# A nanobody against a DUF4168 domain-containing protein

The target was a DUF4168 domain-containing protein from Alcaligenaceae.

Target sequence: MAQGNAAPANSAAPAATQIVKPTDSQLEQYARTYKKVAQTASEYQPRLDAAKSDAERQSIVQEADQRLVGVVTANGMDLADYNGISLAIQQDPALRQRVEGMIK

Starting nanobody, numbered sequentially rather than by an antibody scheme: QVQLVESGGGLVQPGGSLRLSCAASGFTFRILLMNWYRQVPGQGLEWVTSITREGDTNYADSVKGRFTVSRDNPKSTVSLQMNSLKPEDTGVYYCMAIPELLPLEEHWGQGTQVTVSS

All structures, and all effects of substitutions on binding, were computed rather than measured.

## Trial 1: P103I

With P103I in place, the target was predicted to be engaged far worse than by the starting design, which served as the reference. In CDR3, proline had rested against target Y34 and S86, its backbone hydrogen-bonded to target R96. Isoleucine lay instead against target S86, I89 and Q90. The binder shifted, breaking its R53 salt bridge to target D65 and bringing its own E100 near that like charge.

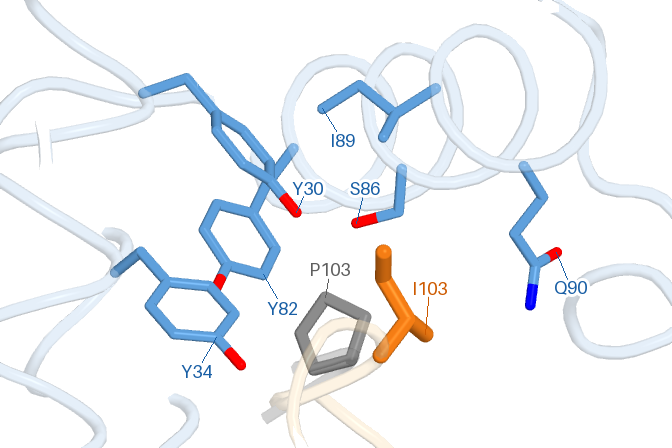
P103I, with the old side chain gray, the new one orange and target residues, including Y34, S86, I89 and Q90, blue. In every panel, a dashed line is a polar contact in that particular model; the text goes by what most predictions agree on, which may be fewer bonds.

## Trial 2: E100N

The E100N variant showed much poorer predicted binding. This CDR3 position exchanged packing against target N83 for a hydrogen bond to target D65, a trade that does not by itself explain so large a loss.

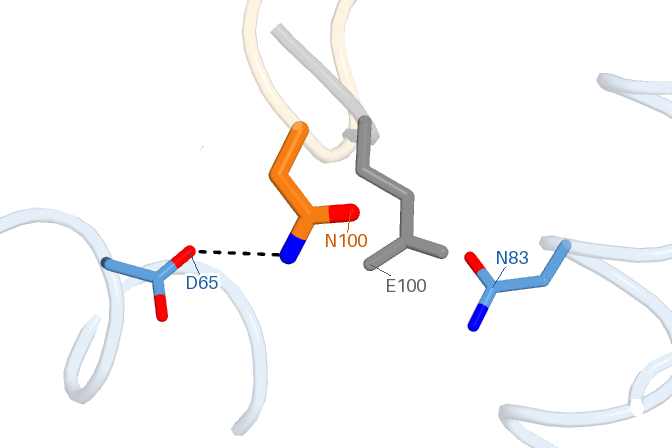
E100N beside target D65 and N83.

## Trial 3: I31T+L102I+L104P

Modelled binding of the I31T+L102I+L104P variant was severely impaired. In the reference, I31 of CDR1 touched target V61, while in CDR3 L102 covered target Y34, V37 and A38, and L104 met target Y34, R96 and E100. The variant could not be placed reliably, so its contacts were unknown, and no single substitution could be blamed.

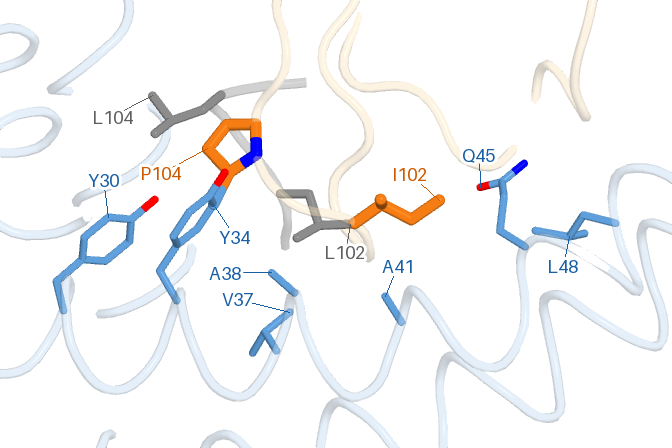
L102I and L104P with target residues including Y34, V37 and A38.

## Trial 4: N58Y

N58Y was predicted to make the nanobody a tighter binder than the reference. The CDR2 asparagine had touched only target I19. Tyrosine spanned target I19 and L87 and hydrogen-bonded to the backbone of target T17, although binder E100 lost its packing on target N83. The larger side chain probably helped by bridging a target loop and helix. This variant became the reference.

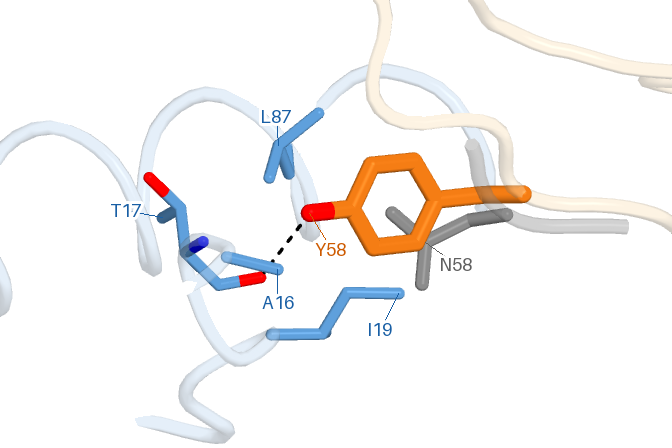
N58Y with target A16, T17, I19 and L87.

## Trial 5: P103I

Applied to the new reference, P103I was predicted to be highly detrimental to binding. The side chain again left target Y34, this time settling on target S86 and I89. Binder L104 gained a backbone hydrogen bond to target Y34, but the nanobody moved: its T28 and I31 came off target V61, and its Y37 lost the bond to the target Q90 backbone. Proline's ring may have held CDR3 in a shape compatible with those contacts.

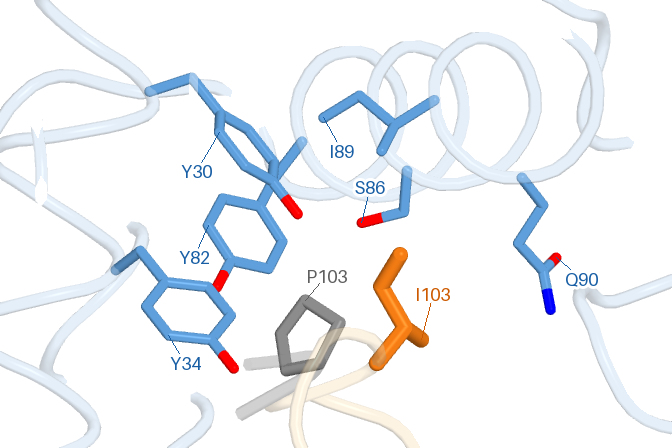
P103I with target residues including Y34, S86 and I89.

## Trial 6: Y58H

With Y58H in place, the target was engaged about as well as by the reference, according to the prediction. Histidine reproduced both the packing on target I19 and L87 and the hydrogen bond to the target T17 backbone, suggesting that a smaller ring sufficed. Y58 was retained.

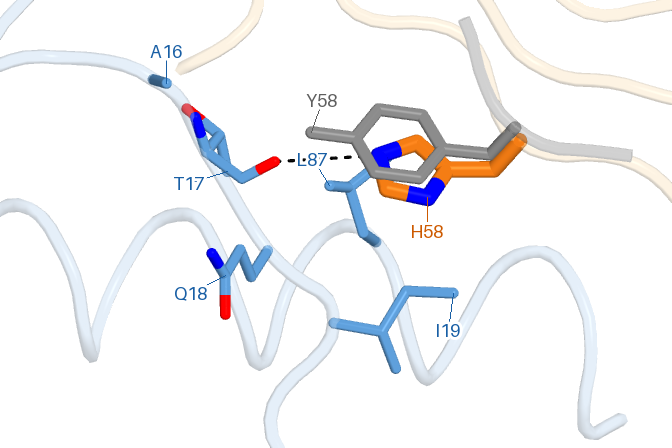
Y58H with target residues including T17, I19 and L87.

## Trial 7: L101P

The L101P variant showed far poorer computed binding. This CDR3 leucine had nestled among target L68, V69 and Y82, with a backbone hydrogen bond to Y82. No dependable binding arrangement emerged for the variant. Proline has less reach, lacks an amide hydrogen and restricts the backbone, any of which could have disrupted this hydrophobic anchor.

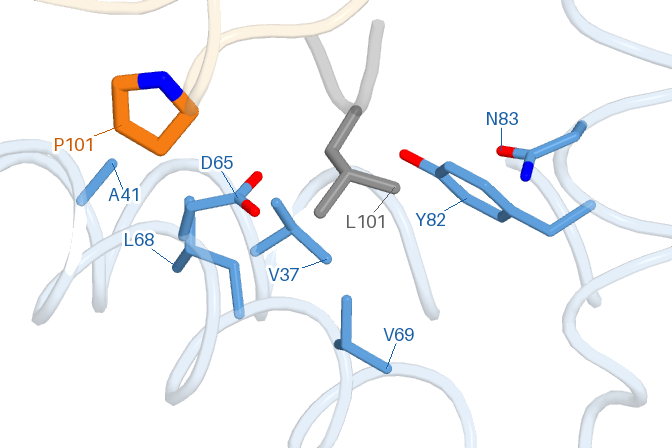
L101P, laid onto the earlier design's pose, with target residues including L68, V69 and Y82.

## Trial 8: E106K

E106K was predicted to make the nanobody a much looser binder. The CDR3 glutamate had formed a salt bridge with target R96, despite lying near the acidic target E100. Lysine put a positive charge beside that arginine, and repulsion plausibly drove the accompanying shift, in which binder L33, W47 and D56 parted from target L87, Q90 and A16, respectively.

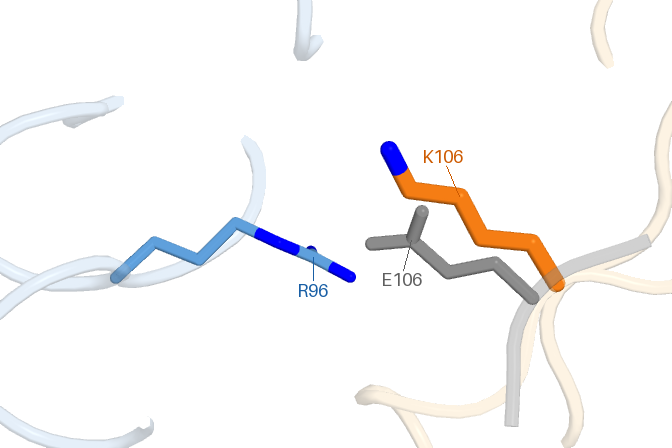
E106K beside target R96.

## Trial 9: F27Y+L104F+E106N

Applied together, F27Y+L104F+E106N were predicted to be roughly neutral for binding. In CDR1, Y27 reached target R57 and V61, where phenylalanine had made no lasting contact. F104 extended the leucine's footprint from target Y34 and E100 to I89, R96, V99 and I103, while N106 replaced the salt bridge to target R96 with a hydrogen bond. Binder D56 and Y58, however, let go of the target loop carrying A16, T17 and I19. Gains and losses may have cancelled, and the reference stood.

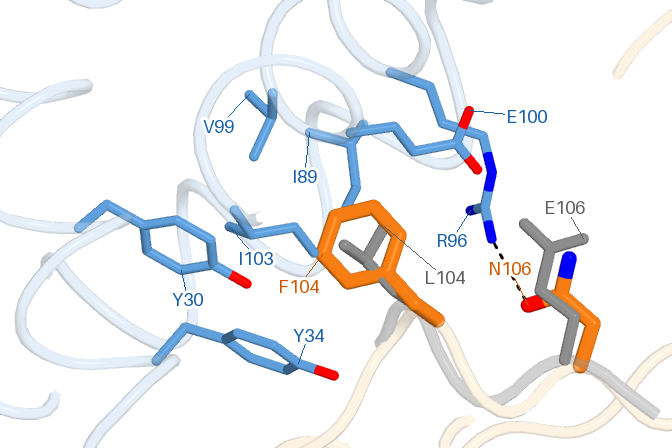
L104F and E106N with target residues including Y34, I89, R96 and I103.

## Trial 10: Y58F

With Y58F in place, predicted engagement of the target about matched that of the reference. Phenylalanine lay against target T17, I19 and L87 without tyrosine's hydrogen bond, and binder D56 gained a bond to target T17. The hydroxyl thus appeared dispensable, but the substitution was not carried forward.

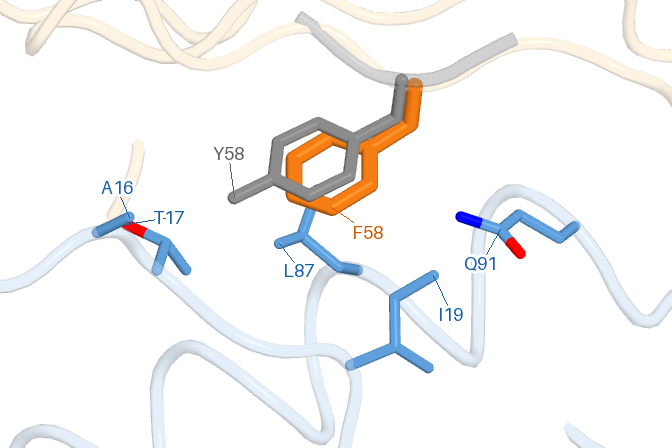
Y58F with target residues including T17, I19 and L87.

## Trial 11: S50G

The S50G variant showed essentially unchanged binding in the model. The CDR2 serine had only grazed target Q90, and glycine made no persistent contact. Binder N35 gained a hydrogen bond to target Q90, while binder L33 came away from target L87. S50 was kept.

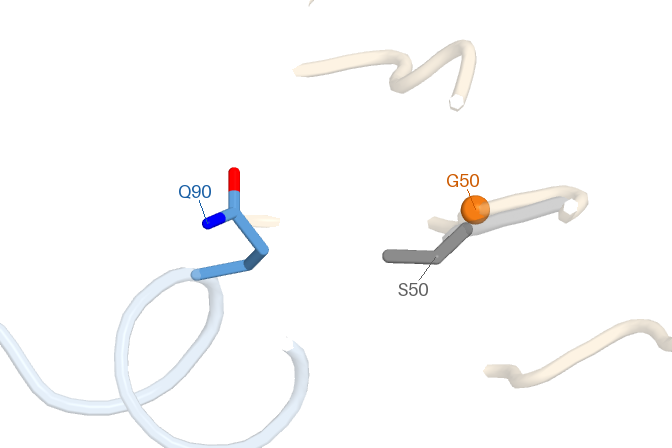
S50G beside target Q90.

## Trial 12: T28P

Predicted binding of the T28P variant was impaired. Proline preserved this CDR1 position's contact with target V61 and added target Q58, and binder F27 also reached V61. These gains do not explain the decline, though proline may have constrained the loop unfavorably.

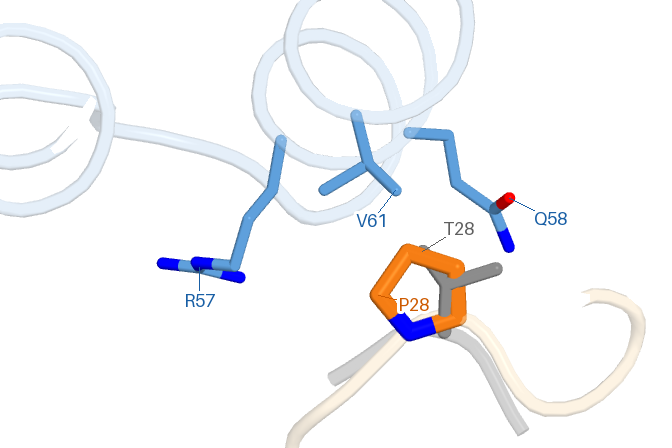
T28P with target R57, Q58 and V61.

## Trial 13: L33G+S50K+E100S

L33G+S50K+E100S was expected from the computation to give a far looser binder. G33 gave up leucine's packing on target L87, S100 lost glutamate's light contact with target N83 and S86, and K50 merely brushed target A12 instead of Q90. The binder shifted, and its framework residues Y37 and W47 lost their hold on target Q90. The share of each substitution could not be separated.

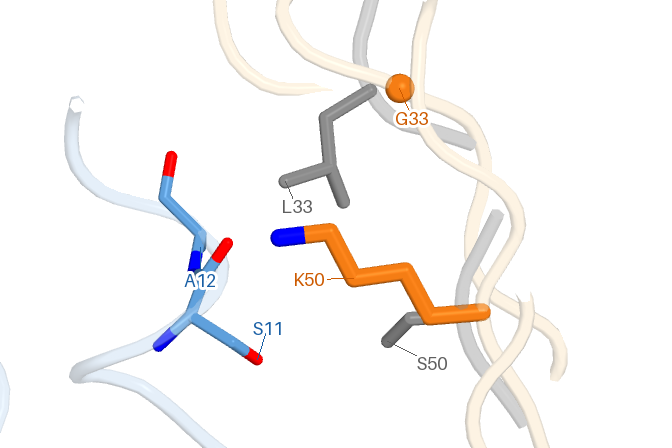
S50K and L33G near target S11 and A12, with the old binder laid onto the new pose.

## Trial 14: P99N

Applied to the reference, P99N was predicted to be beneficial for binding. Proline had made no sustained contact, and asparagine only skimmed target D65. The neighboring binder E100, however, regained packing on target N83 and formed a backbone hydrogen bond to target S86, while binder I31 and L101 lost contact with target V61 and V69, respectively. The benefit was probably indirect, through a resettling of CDR3. This variant, carrying N58Y+P99N, became the reference.

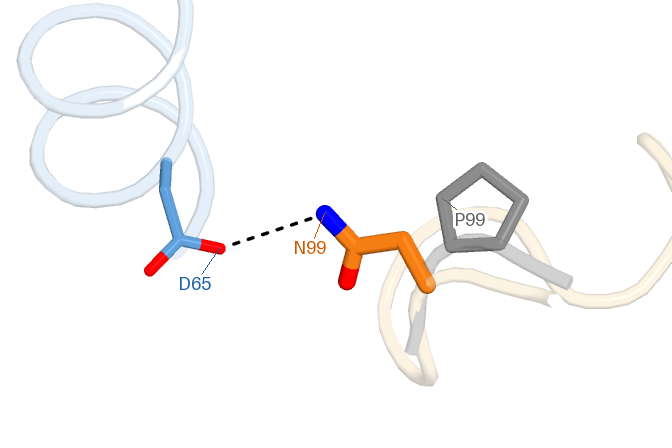
P99N beside target D65.

## Trial 15: Y58L+I98T+P103I

With Y58L+I98T+P103I in place, the target was predicted to be engaged better than by the reference. L58 kept the packing on target I19 and L87 without the bond to T17. In CDR3, T98 touched target Q90 only lightly where isoleucine had packed against it, and I103 traded target Y34 for I89 and Q90 while keeping S86. Binder W47 came off target Q90 as binder S50 hydrogen-bonded to it, and the binder's L104 backbone bonded to target Y34.

P103I had twice been very damaging alone. N99 or the smaller T98 may have let the loop accommodate it, but no variant isolated the cause. All three substitutions entered the reference.

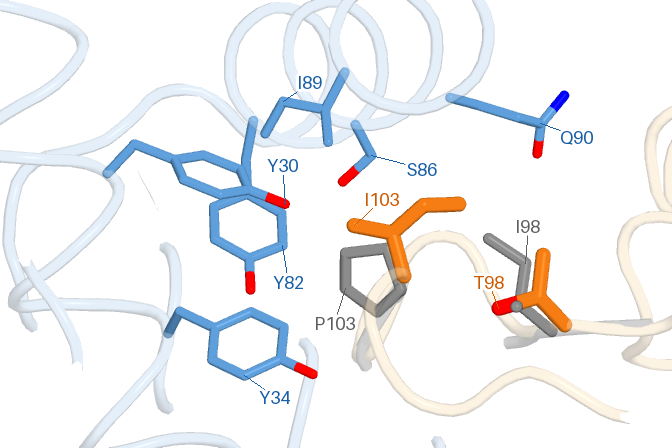
P103I and I98T with target residues including S86, I89 and Q90.

## Trial 16: L102F

The L102F variant showed poorer predicted binding and was not kept. Phenylalanine retained target Y34 and V37 but exchanged target A38 for L68. The bulkier, flat ring presumably fitted this helical surface less well than leucine.

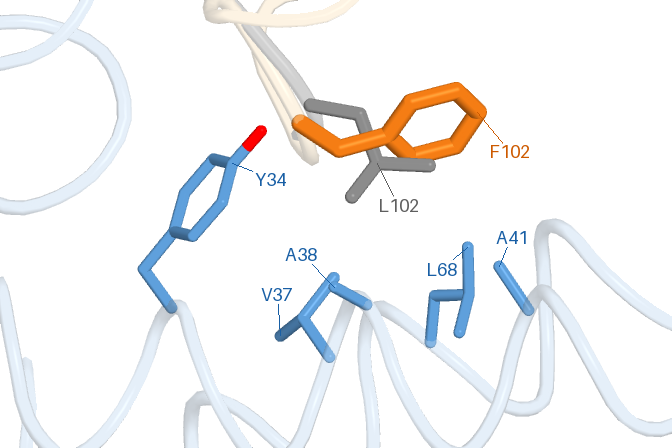
L102F with target Y34, V37, A38, A41 and L68.

## The resulting design

The best design was that of trial 15, carrying N58L+I98T+P99N+P103I relative to the start. It was predicted to bind far better than the starting nanobody, with a confidently modelled interface.

Final sequence: QVQLVESGGGLVQPGGSLRLSCAASGFTFRILLMNWYRQVPGQGLEWVTSITREGDTLYADSVKGRFTVSRDNPKSTVSLQMNSLKPEDTGVYYCMATNELLILEEHWGQGTQVTVSS

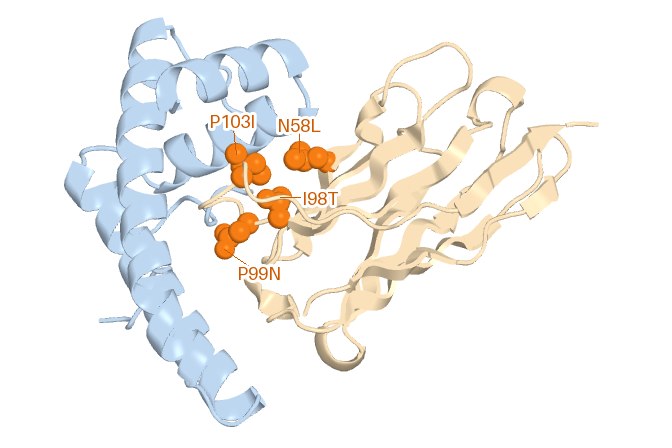
The final complex, with the target pale blue, the binder pale orange and side chains that differ from the start as orange spheres.

## What the target wants from a binder

The predictions favored aliphatic CDR3 side chains against the target's helices: L101 on target L68 and Y82, L102 on target Y34, V37 and A38, and L104 on target Y34. At binder position 58, they favored a side chain spanning target I19 and L87. Tyrosine, histidine and phenylalanine served about equally, and leucine served in combination.

Polar contacts surrounded this packing. Binder E106 and R53 formed salt bridges with target R96 and D65, respectively, and binder N35, Y37 and S50 hydrogen-bonded to target Q90. In CDR3, glutamate was preferred to asparagine at 100, and asparagine to proline at 99.

The predictions disfavored a positive charge at binder position 106, proline at 28 or 101, and phenylalanine at 102. Isoleucine at 103 was favored only alongside L58, T98 and N99, so a substitution in this loop is best judged together with its neighbors.